# Side-chain replacements in a minibinder against a SEL1-like repeat protein

The target was a SEL1-like repeat protein from Desulfobacteraceae, possibly a single domain of it: MKKSLSKWERNENGMLFYLEKGDCKTGLKYLQKAARDGFELAFGELGSALYLEKADIDEAEKWFKKAEEAGCLYAPHAYDYGMLLIEERGDTERGNRYLDKAAEDGY

The starting design was a 70-residue minibinder: SEKELKIFRKLFRGIYEAVKAGEKELVKELYKALEKVAKEIKEKNPKKPLRFLDRVEAMARDMVKKFLAQ

This is the structural model for those sequences.
């Protein structure tokens, strides 16, 4: 009997492959599926994974913005987005504001 | 252990659902439980830190903080 993965399982598997197993390709595949299927908790995770792997900076920013619009841009994502803006866009002003948001939560 | 990690994942899922349902006391209880389970996992595996645990804890903390501030 085959089981389909829930949106939670895809997001969590994506994070586990990326963060614990060092399998960034598999991690991205799971996160991309979860995010494209509309699971809002995966938006920031996908943005972070795309940015940290330098896989697609433009796409990473689009997913960070989508996470923010959904109210799901949490401290780890705000930190990564802030760093993207500083390092990849030269936008120190916006970047520091996102870093400040991350710092307010002790991140 | 895999059993404790499954409990941790279920607690985070529960926090998200409780936040969406507006259940403030349940959110507080689940967050306390999540912190306790994460601490137990770290104590049993002190030489193998799990980045997944730390990242999910950070999201949970921010989520709960924003929810309770409303």
């Amino acid at each position: 009997m085959k089981k389909s993965l829930s949106k939670w399982e895809r997001n969590e598997n994506g994070m586990l492959f990326y963060l614990e197993k060092g399998d960034c390709k598999t991690g991205l595949k799971y996160l991309q599926k979860a995010a494209r299927d509309g699971f809002e908790l995966a938006f920031g995770e996908l943005g972070s994974a795309l940015y940290l792997e330098k896989a697609d900076i433009d796409e990473a920013e689009k997913w960070f913005k989508k996470a923010e619009e959904a109210g799901c841009l949490y401290a780890p994502h705000a930190y990564d987005y802030g760093m993207l803006l500083i390092e990849e866009r030269g936008d120190t002003e916006r970047g520091n504001r996102y870093l400040d948001k991350a710092a307010e939560d002790g991140y | 252990s895999e059993k404790e990690l499954k409990i941790f994942r279920k607690l985070f899922r529960g926090i998200y659902e409780a936040v969406k349902a507006g259940e403030k006391e349940l959110v507080k209880e689940l967050y306390k439980a999540l912190e306790k389970v994460a601490k137990e996992i770290k104590e049993k595996n002190p030489k193998k830190p799990l980045r997944f645990l730390d990242r999910v804890e950070a999201m949970a903390r921010d989520m709960v903080k924003k929810f309770l501030a409303q």

The binder's first helix faced target Trp8, Glu12, Glu40 and Leu41. Its third helix ran from target Met15, Leu16, Leu19 and Glu20, past Glu45, to Tyr74, Pro76 and Asp105. The site thus mixed nonpolar surface with many acidic groups.

All structures and effects on binding were computed, not measured. Each variant carried replacements in the binder and was compared with the incumbent, the best design up to that point.

## Arg55Gln

Binding-wise, the Arg55Gln variant was predicted to be essentially unchanged. In the third helix, arginine had formed salt bridges with target Glu45 and Asp80 and a hydrogen bond with Ser48. Glutamine kept the packing against target Met15, Leu19 and Pro76 and hydrogen-bonded to Glu45, suggesting that a long polar side chain could serve without a charge.

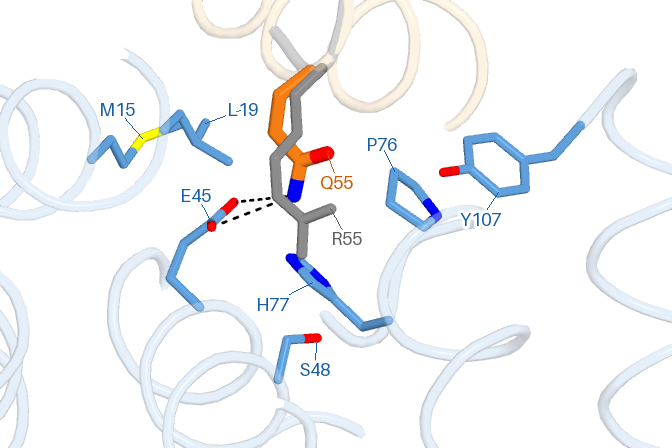
Arg55Gln near target Met15, Leu19, Glu45 and Pro76, with the old side chain gray, the new one orange and target residues blue. Each close-up shows one of several predicted models, with close polar atoms joined by dashes; the discussion ignores those that don't recur across predictions.

## Phe52Lys

Binding was modelled for Phe52Lys, which weakened it. Near the start of the third helix, phenylalanine had rested against target Glu12, Met15, Leu16 and Glu20, with a backbone hydrogen bond to Glu20. Lysine instead paired with Glu12 and touched Leu19. The salt bridge apparently could not compensate for leaving the nonpolar patch.

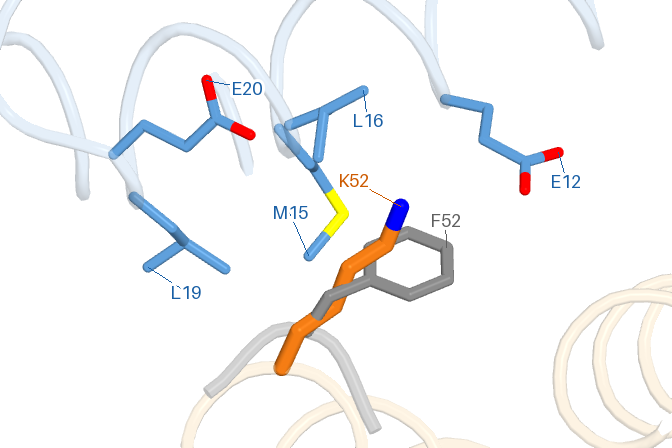
Phe52Lys with target Glu12, Met15, Leu16, Leu19 and Glu20.

## Arg13Val and Arg61Tyr

The computed verdict on Arg13Val with Arg61Tyr was reduced binding. In the first helix, valine gave up arginine's salt bridge to target Glu12 while contacting Ser4, Leu5 and Trp8. In the third, tyrosine lay against target Asp105, which arginine had only grazed. Removing positive charge near an acidic surface may have been costly, but neither replacement was tested alone.

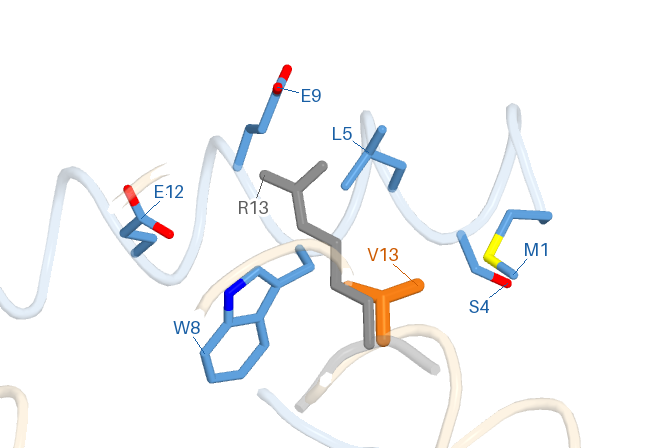
Arg13Val with target Ser4, Leu5, Trp8 and Glu12.

## Arg51Met and Asp62Lys

The predicted effect of Arg51Met with Asp62Lys, judged against the incumbent, was a reduction in binding. Methionine preserved arginine's contacts with target Leu19 and Glu20. Further along the third helix, lysine turned a like-charge approach to target Asp105 into a salt bridge, but exchanged aspartate's hydrogen bond to the Ala75 backbone for one to Leu73. Better charge matching did not yield a better variant, although the two effects could not be separated.

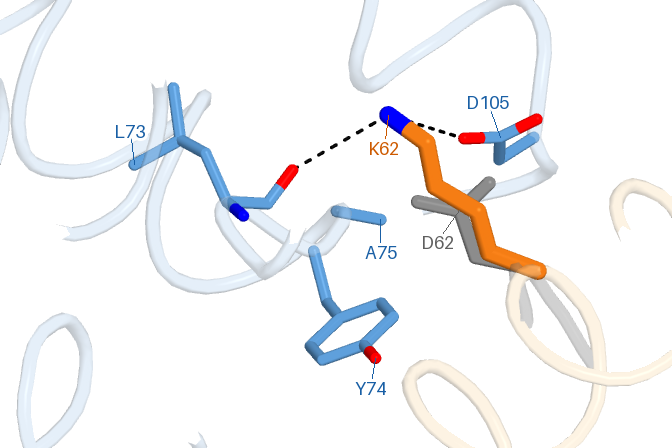
Asp62Lys with target Leu73, Tyr74, Ala75 and Asp105.

## Phe52Ile

In the model, Phe52Ile impaired binding. Isoleucine retained contact with target Met15, Leu16 and Glu20 and added Leu19, but no longer reached Glu12. Binder Arg13 also lost its salt bridge to that glutamate. Hydrophobicity alone seemed insufficient, pointing to a role for the ring's size or flat shape.

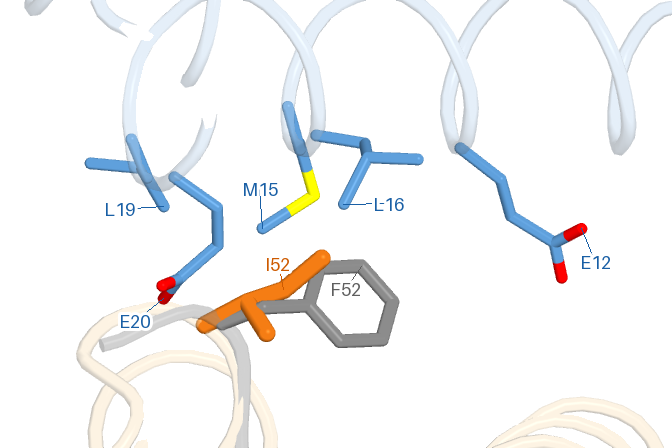
Phe52Ile with target Glu12, Met15, Leu16, Leu19 and Glu20.

## Arg51Lys and Phe52Met

When Arg51Lys and Phe52Met were evaluated together, they hurt predicted binding. Lysine scarcely reached target Leu19, and methionine covered much the same surface as isoleucine had. Both positions lost their backbone hydrogen bonds to target Glu20, so the start of the third helix may have been less securely seated.

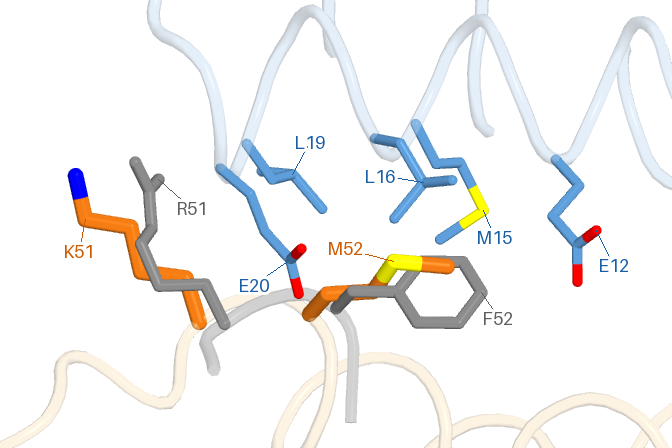
Arg51Lys and Phe52Met with target Met15, Leu16, Leu19 and Glu20.

## Phe52Asn

The verdict on Phe52Asn was lower expected binding. Asparagine hydrogen-bonded to target Glu20 and touched Leu19, but lost phenylalanine's contact with Met15 and Leu16. A small amide was presumably a poor cover for these nonpolar residues.

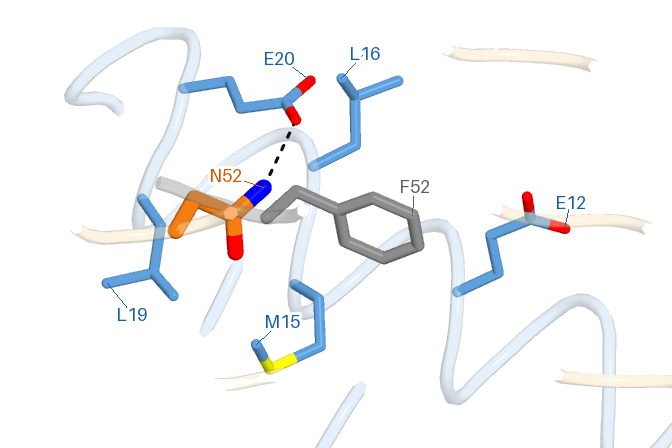
Phe52Asn with target Met15, Leu16, Leu19 and Glu20.

## Phe52Asn and Asp62Thr

Relative to the incumbent, Phe52Asn with Asp62Thr caused a large reduction in computed binding. Asparagine now touched only target Leu19, and binder Arg9 and Arg13 lost their salt bridges to target Glu12. Threonine kept the hydrogen bond to the target's Ala75 backbone and added one to Asp105. Since Phe52Asn alone had cost less, threonine probably deepened the loss, though its own contacts did not show why.

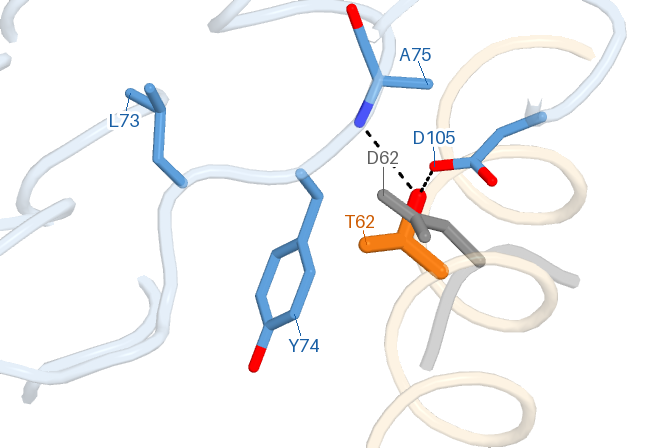
Asp62Thr with target Leu73, Tyr74, Ala75 and Asp105.

## Met59Asn

The Met59Asn variant showed improved binding in the prediction. Midway along the third helix, methionine had lain against target Met15, Glu45, Tyr74, Pro76 and His77. Asparagine kept the Tyr74 contact and hydrogen-bonded to Glu45, while binder Arg55 lost its links to target Ser48 and Asp80. Giving the Glu45 carboxylate a polar partner plausibly outweighed the lost packing. This variant became the incumbent, and later variants all carried Asn59.

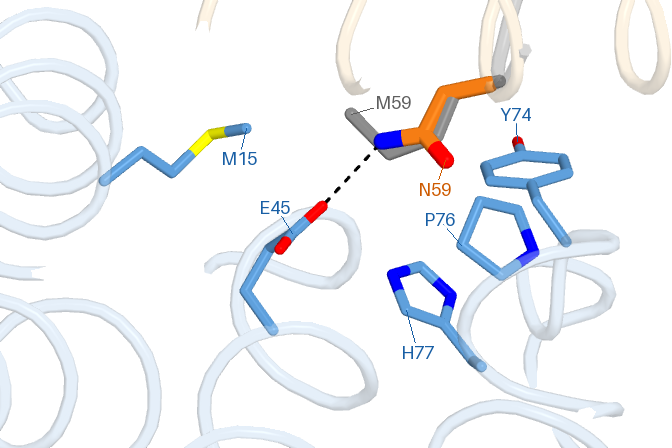
Met59Asn with target Met15, Glu45, Tyr74, Pro76 and His77.

## Asp62Leu

Binding was computed for Asp62Leu, which hurt it severely. Leucine still lay against target Tyr74 and Asp105, but could not hydrogen-bond to the Ala75 backbone, and binder Lys66 lost its bond to the backbone of target Leu73. Taken with the threonine result, this suggested that aspartate's particular shape and charge mattered beyond simply offering a hydrogen bond.

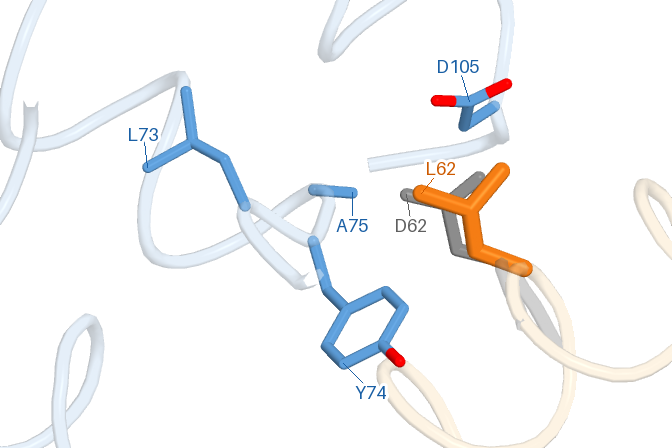
Asp62Leu with target Leu73, Tyr74, Ala75 and Asp105.

## Tyr16Met and Leu50Phe

The modelled verdict on Tyr16Met with Leu50Phe was sharply reduced binding. In the first helix, methionine kept tyrosine's packing on target Trp8 and Leu41 but lacked its hydrogen bond to Glu40, and binder Lys20 lost its salt bridge to the same glutamate. Loop position 50 only brushed target Glu20 before and after. The tyrosine was therefore the likelier source of the loss, though it was not isolated.

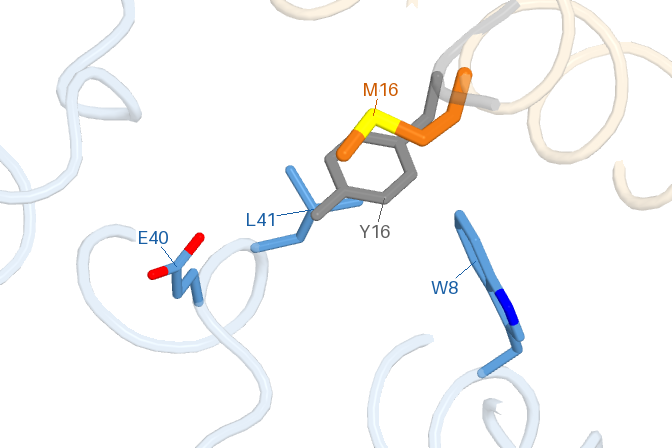
Tyr16Met with target Trp8, Glu40 and Leu41.

## Tyr16Ser and Met63Arg

The expected effect of Tyr16Ser with Met63Arg was a large drop in binding from the incumbent. The variant could not be placed reliably on the target, so its contacts were unknown. Serine removed the ring that had met target Trp8 and Leu41, while arginine put a charge where third-helix methionine had touched target Tyr74. Either could have been responsible.

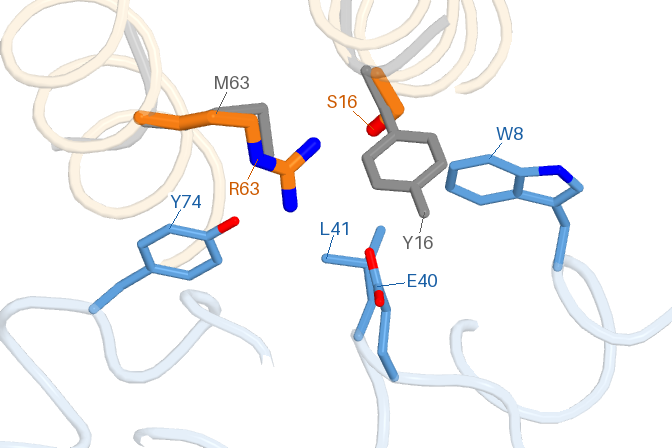
Tyr16Ser and Met63Arg, laid onto the earlier design's pose, with target Trp8, Glu40, Leu41 and Tyr74.

## Arg51Phe

Binding-wise, Arg51Phe was modelled as about equal to the incumbent. Phenylalanine lost arginine's hydrogen bond to the backbone of target Leu19, but still packed against that residue and kept the backbone bond to Glu20. Those retained contacts require no charge, which may explain the tolerance.

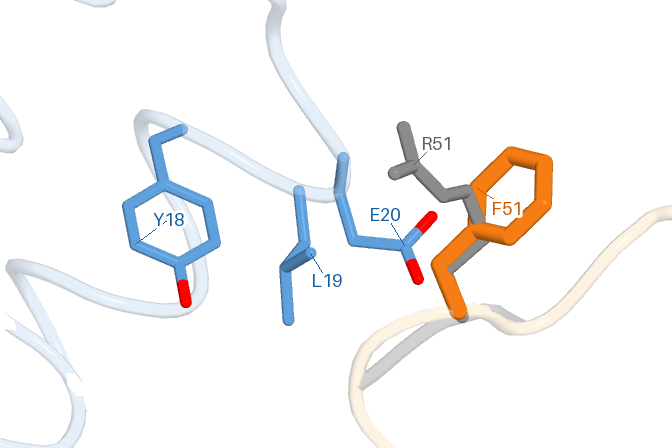
Arg51Phe with target Tyr18, Leu19 and Glu20.

## Arg9Lys

Arg9Lys neither helped nor hurt predicted binding appreciably. This first-helix residue stayed against target Glu12 but no longer formed a salt bridge with it, implying that the pairing contributed little on its own.

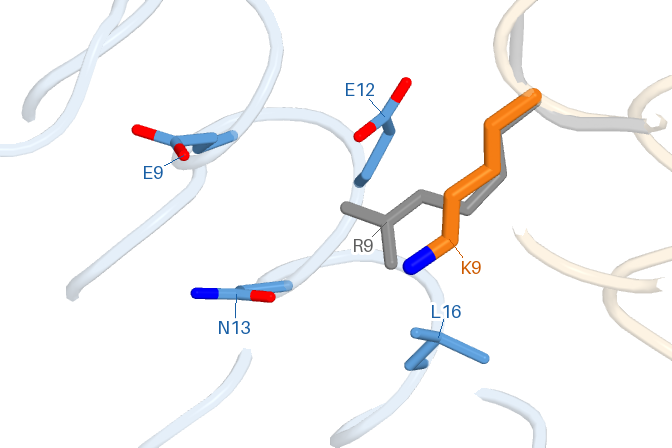
Arg9Lys with target Glu9, Glu12, Asn13 and Leu16.

## Arg55Val and Met63Lys

The verdict on Arg55Val with Met63Lys was greatly reduced binding in the model, and no dependable arrangement of the complex emerged. Valine is short and cannot bond to target Glu45 as arginine and glutamine had. Lysine again placed a charge at the position facing target Tyr74. Both were plausible liabilities, and neither was isolated.

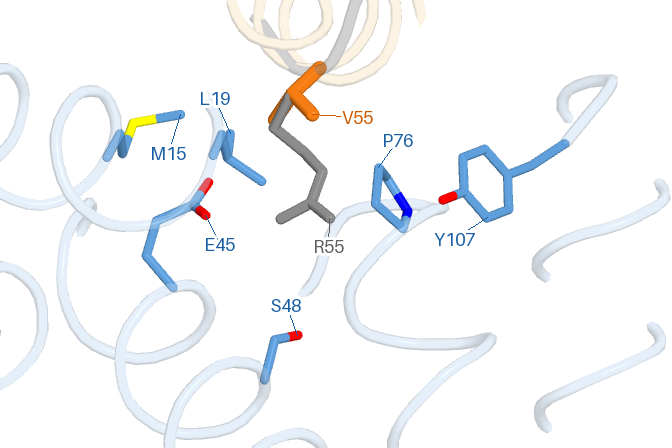
Arg55Val, laid onto the earlier design's pose, with target Met15, Leu19, Glu45 and Pro76.

## Arg51Lys

Judged against the incumbent, the computed effect of Arg51Lys was roughly neutral. Lysine lacked arginine's hydrogen bond to the target's Leu19 backbone, but packed against Leu19 and Glu20 and kept the backbone bond to Glu20. This pointed to Phe52Met as the likelier liability in the earlier pair, although that variant had lacked Asn59.

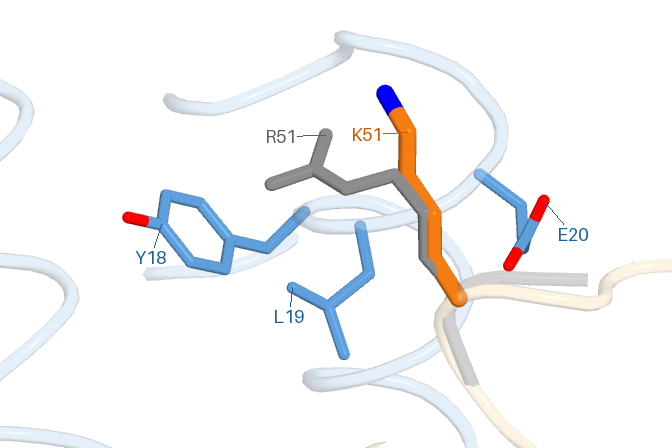
Arg51Lys with target Tyr18, Leu19 and Glu20.

## Phe12Trp and Lys20His

The variant combining Phe12Trp and Lys20His, both in the first helix, had improved predicted binding. Tryptophan met target Trp8 and Leu41, as phenylalanine had, while histidine gave up lysine's salt bridge to target Glu40. Binder Tyr16 gained contact with target Phe39, and binder Met63 with target Leu41, although binder Arg13 lost its salt bridge to target Glu12. Fuller nonpolar packing may have outweighed the lost charge pairs, but neither replacement could be credited alone. Both were retained in the new incumbent.

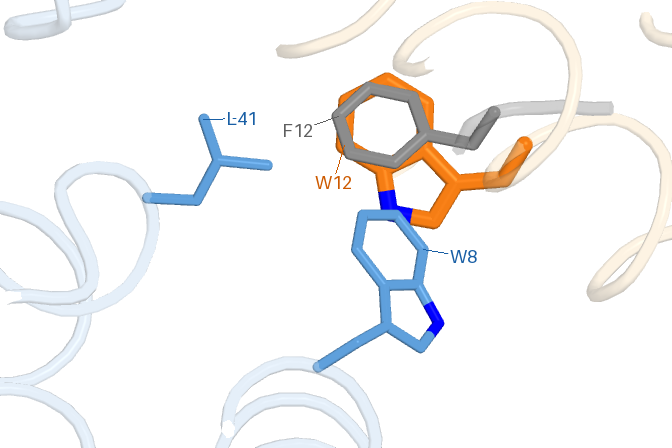
Phe12Trp with target Trp8 and Leu41.

## The resulting design

The best design carried Phe12Trp, Lys20His and Met59Asn: SEKELKIFRKLWRGIYEAVHAGEKELVKELYKALEKVAKEIKEKNPKKPLRFLDRVEANARDMVKKFLAQ

It was predicted to bind far better than the starting design, and its interface was modelled with confidence.

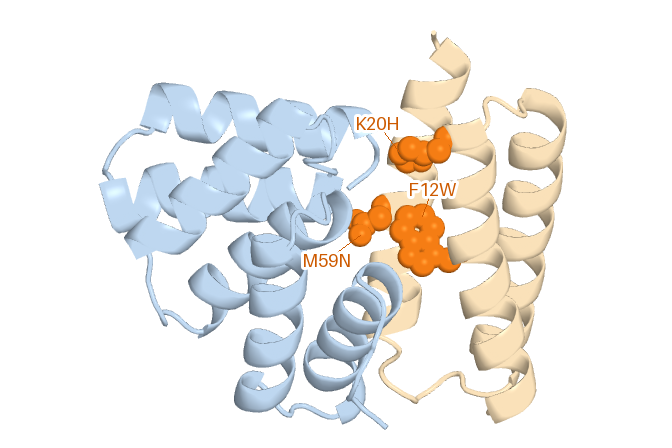
The final complex, with the target pale blue, the binder pale orange and side chains differing from the start as orange spheres.

## What the predictions favor against this target

The predictions favored aromatic residues over two nonpolar patches. Binder Phe52 covered target Met15 and Leu16, and aliphatic, polar and basic alternatives all fared worse. Binder Trp12 and Tyr16 covered target Trp8 and Leu41, with the tyrosine also bonding to Glu40, though the evidence for these came from paired replacements.

Between the patches and along the third helix, specific polar residues were preferred. Target Glu45 suited asparagine at binder position 59 and a long hydrogen-bond donor, arginine or glutamine, at 55. Aspartate remained the best choice tried at 62, against the target's Ala75 backbone, despite the nearby Asp105. Position 51 accepted varied large side chains, and position 9 accepted lysine.

The predictions argued against replacing Phe52 or Asp62 and, less conclusively, against removing Tyr16, shortening residue 55 to valine or putting a positive charge at 63. Although the site was acidic, adding salt bridges was not a reliable route to better predicted binding.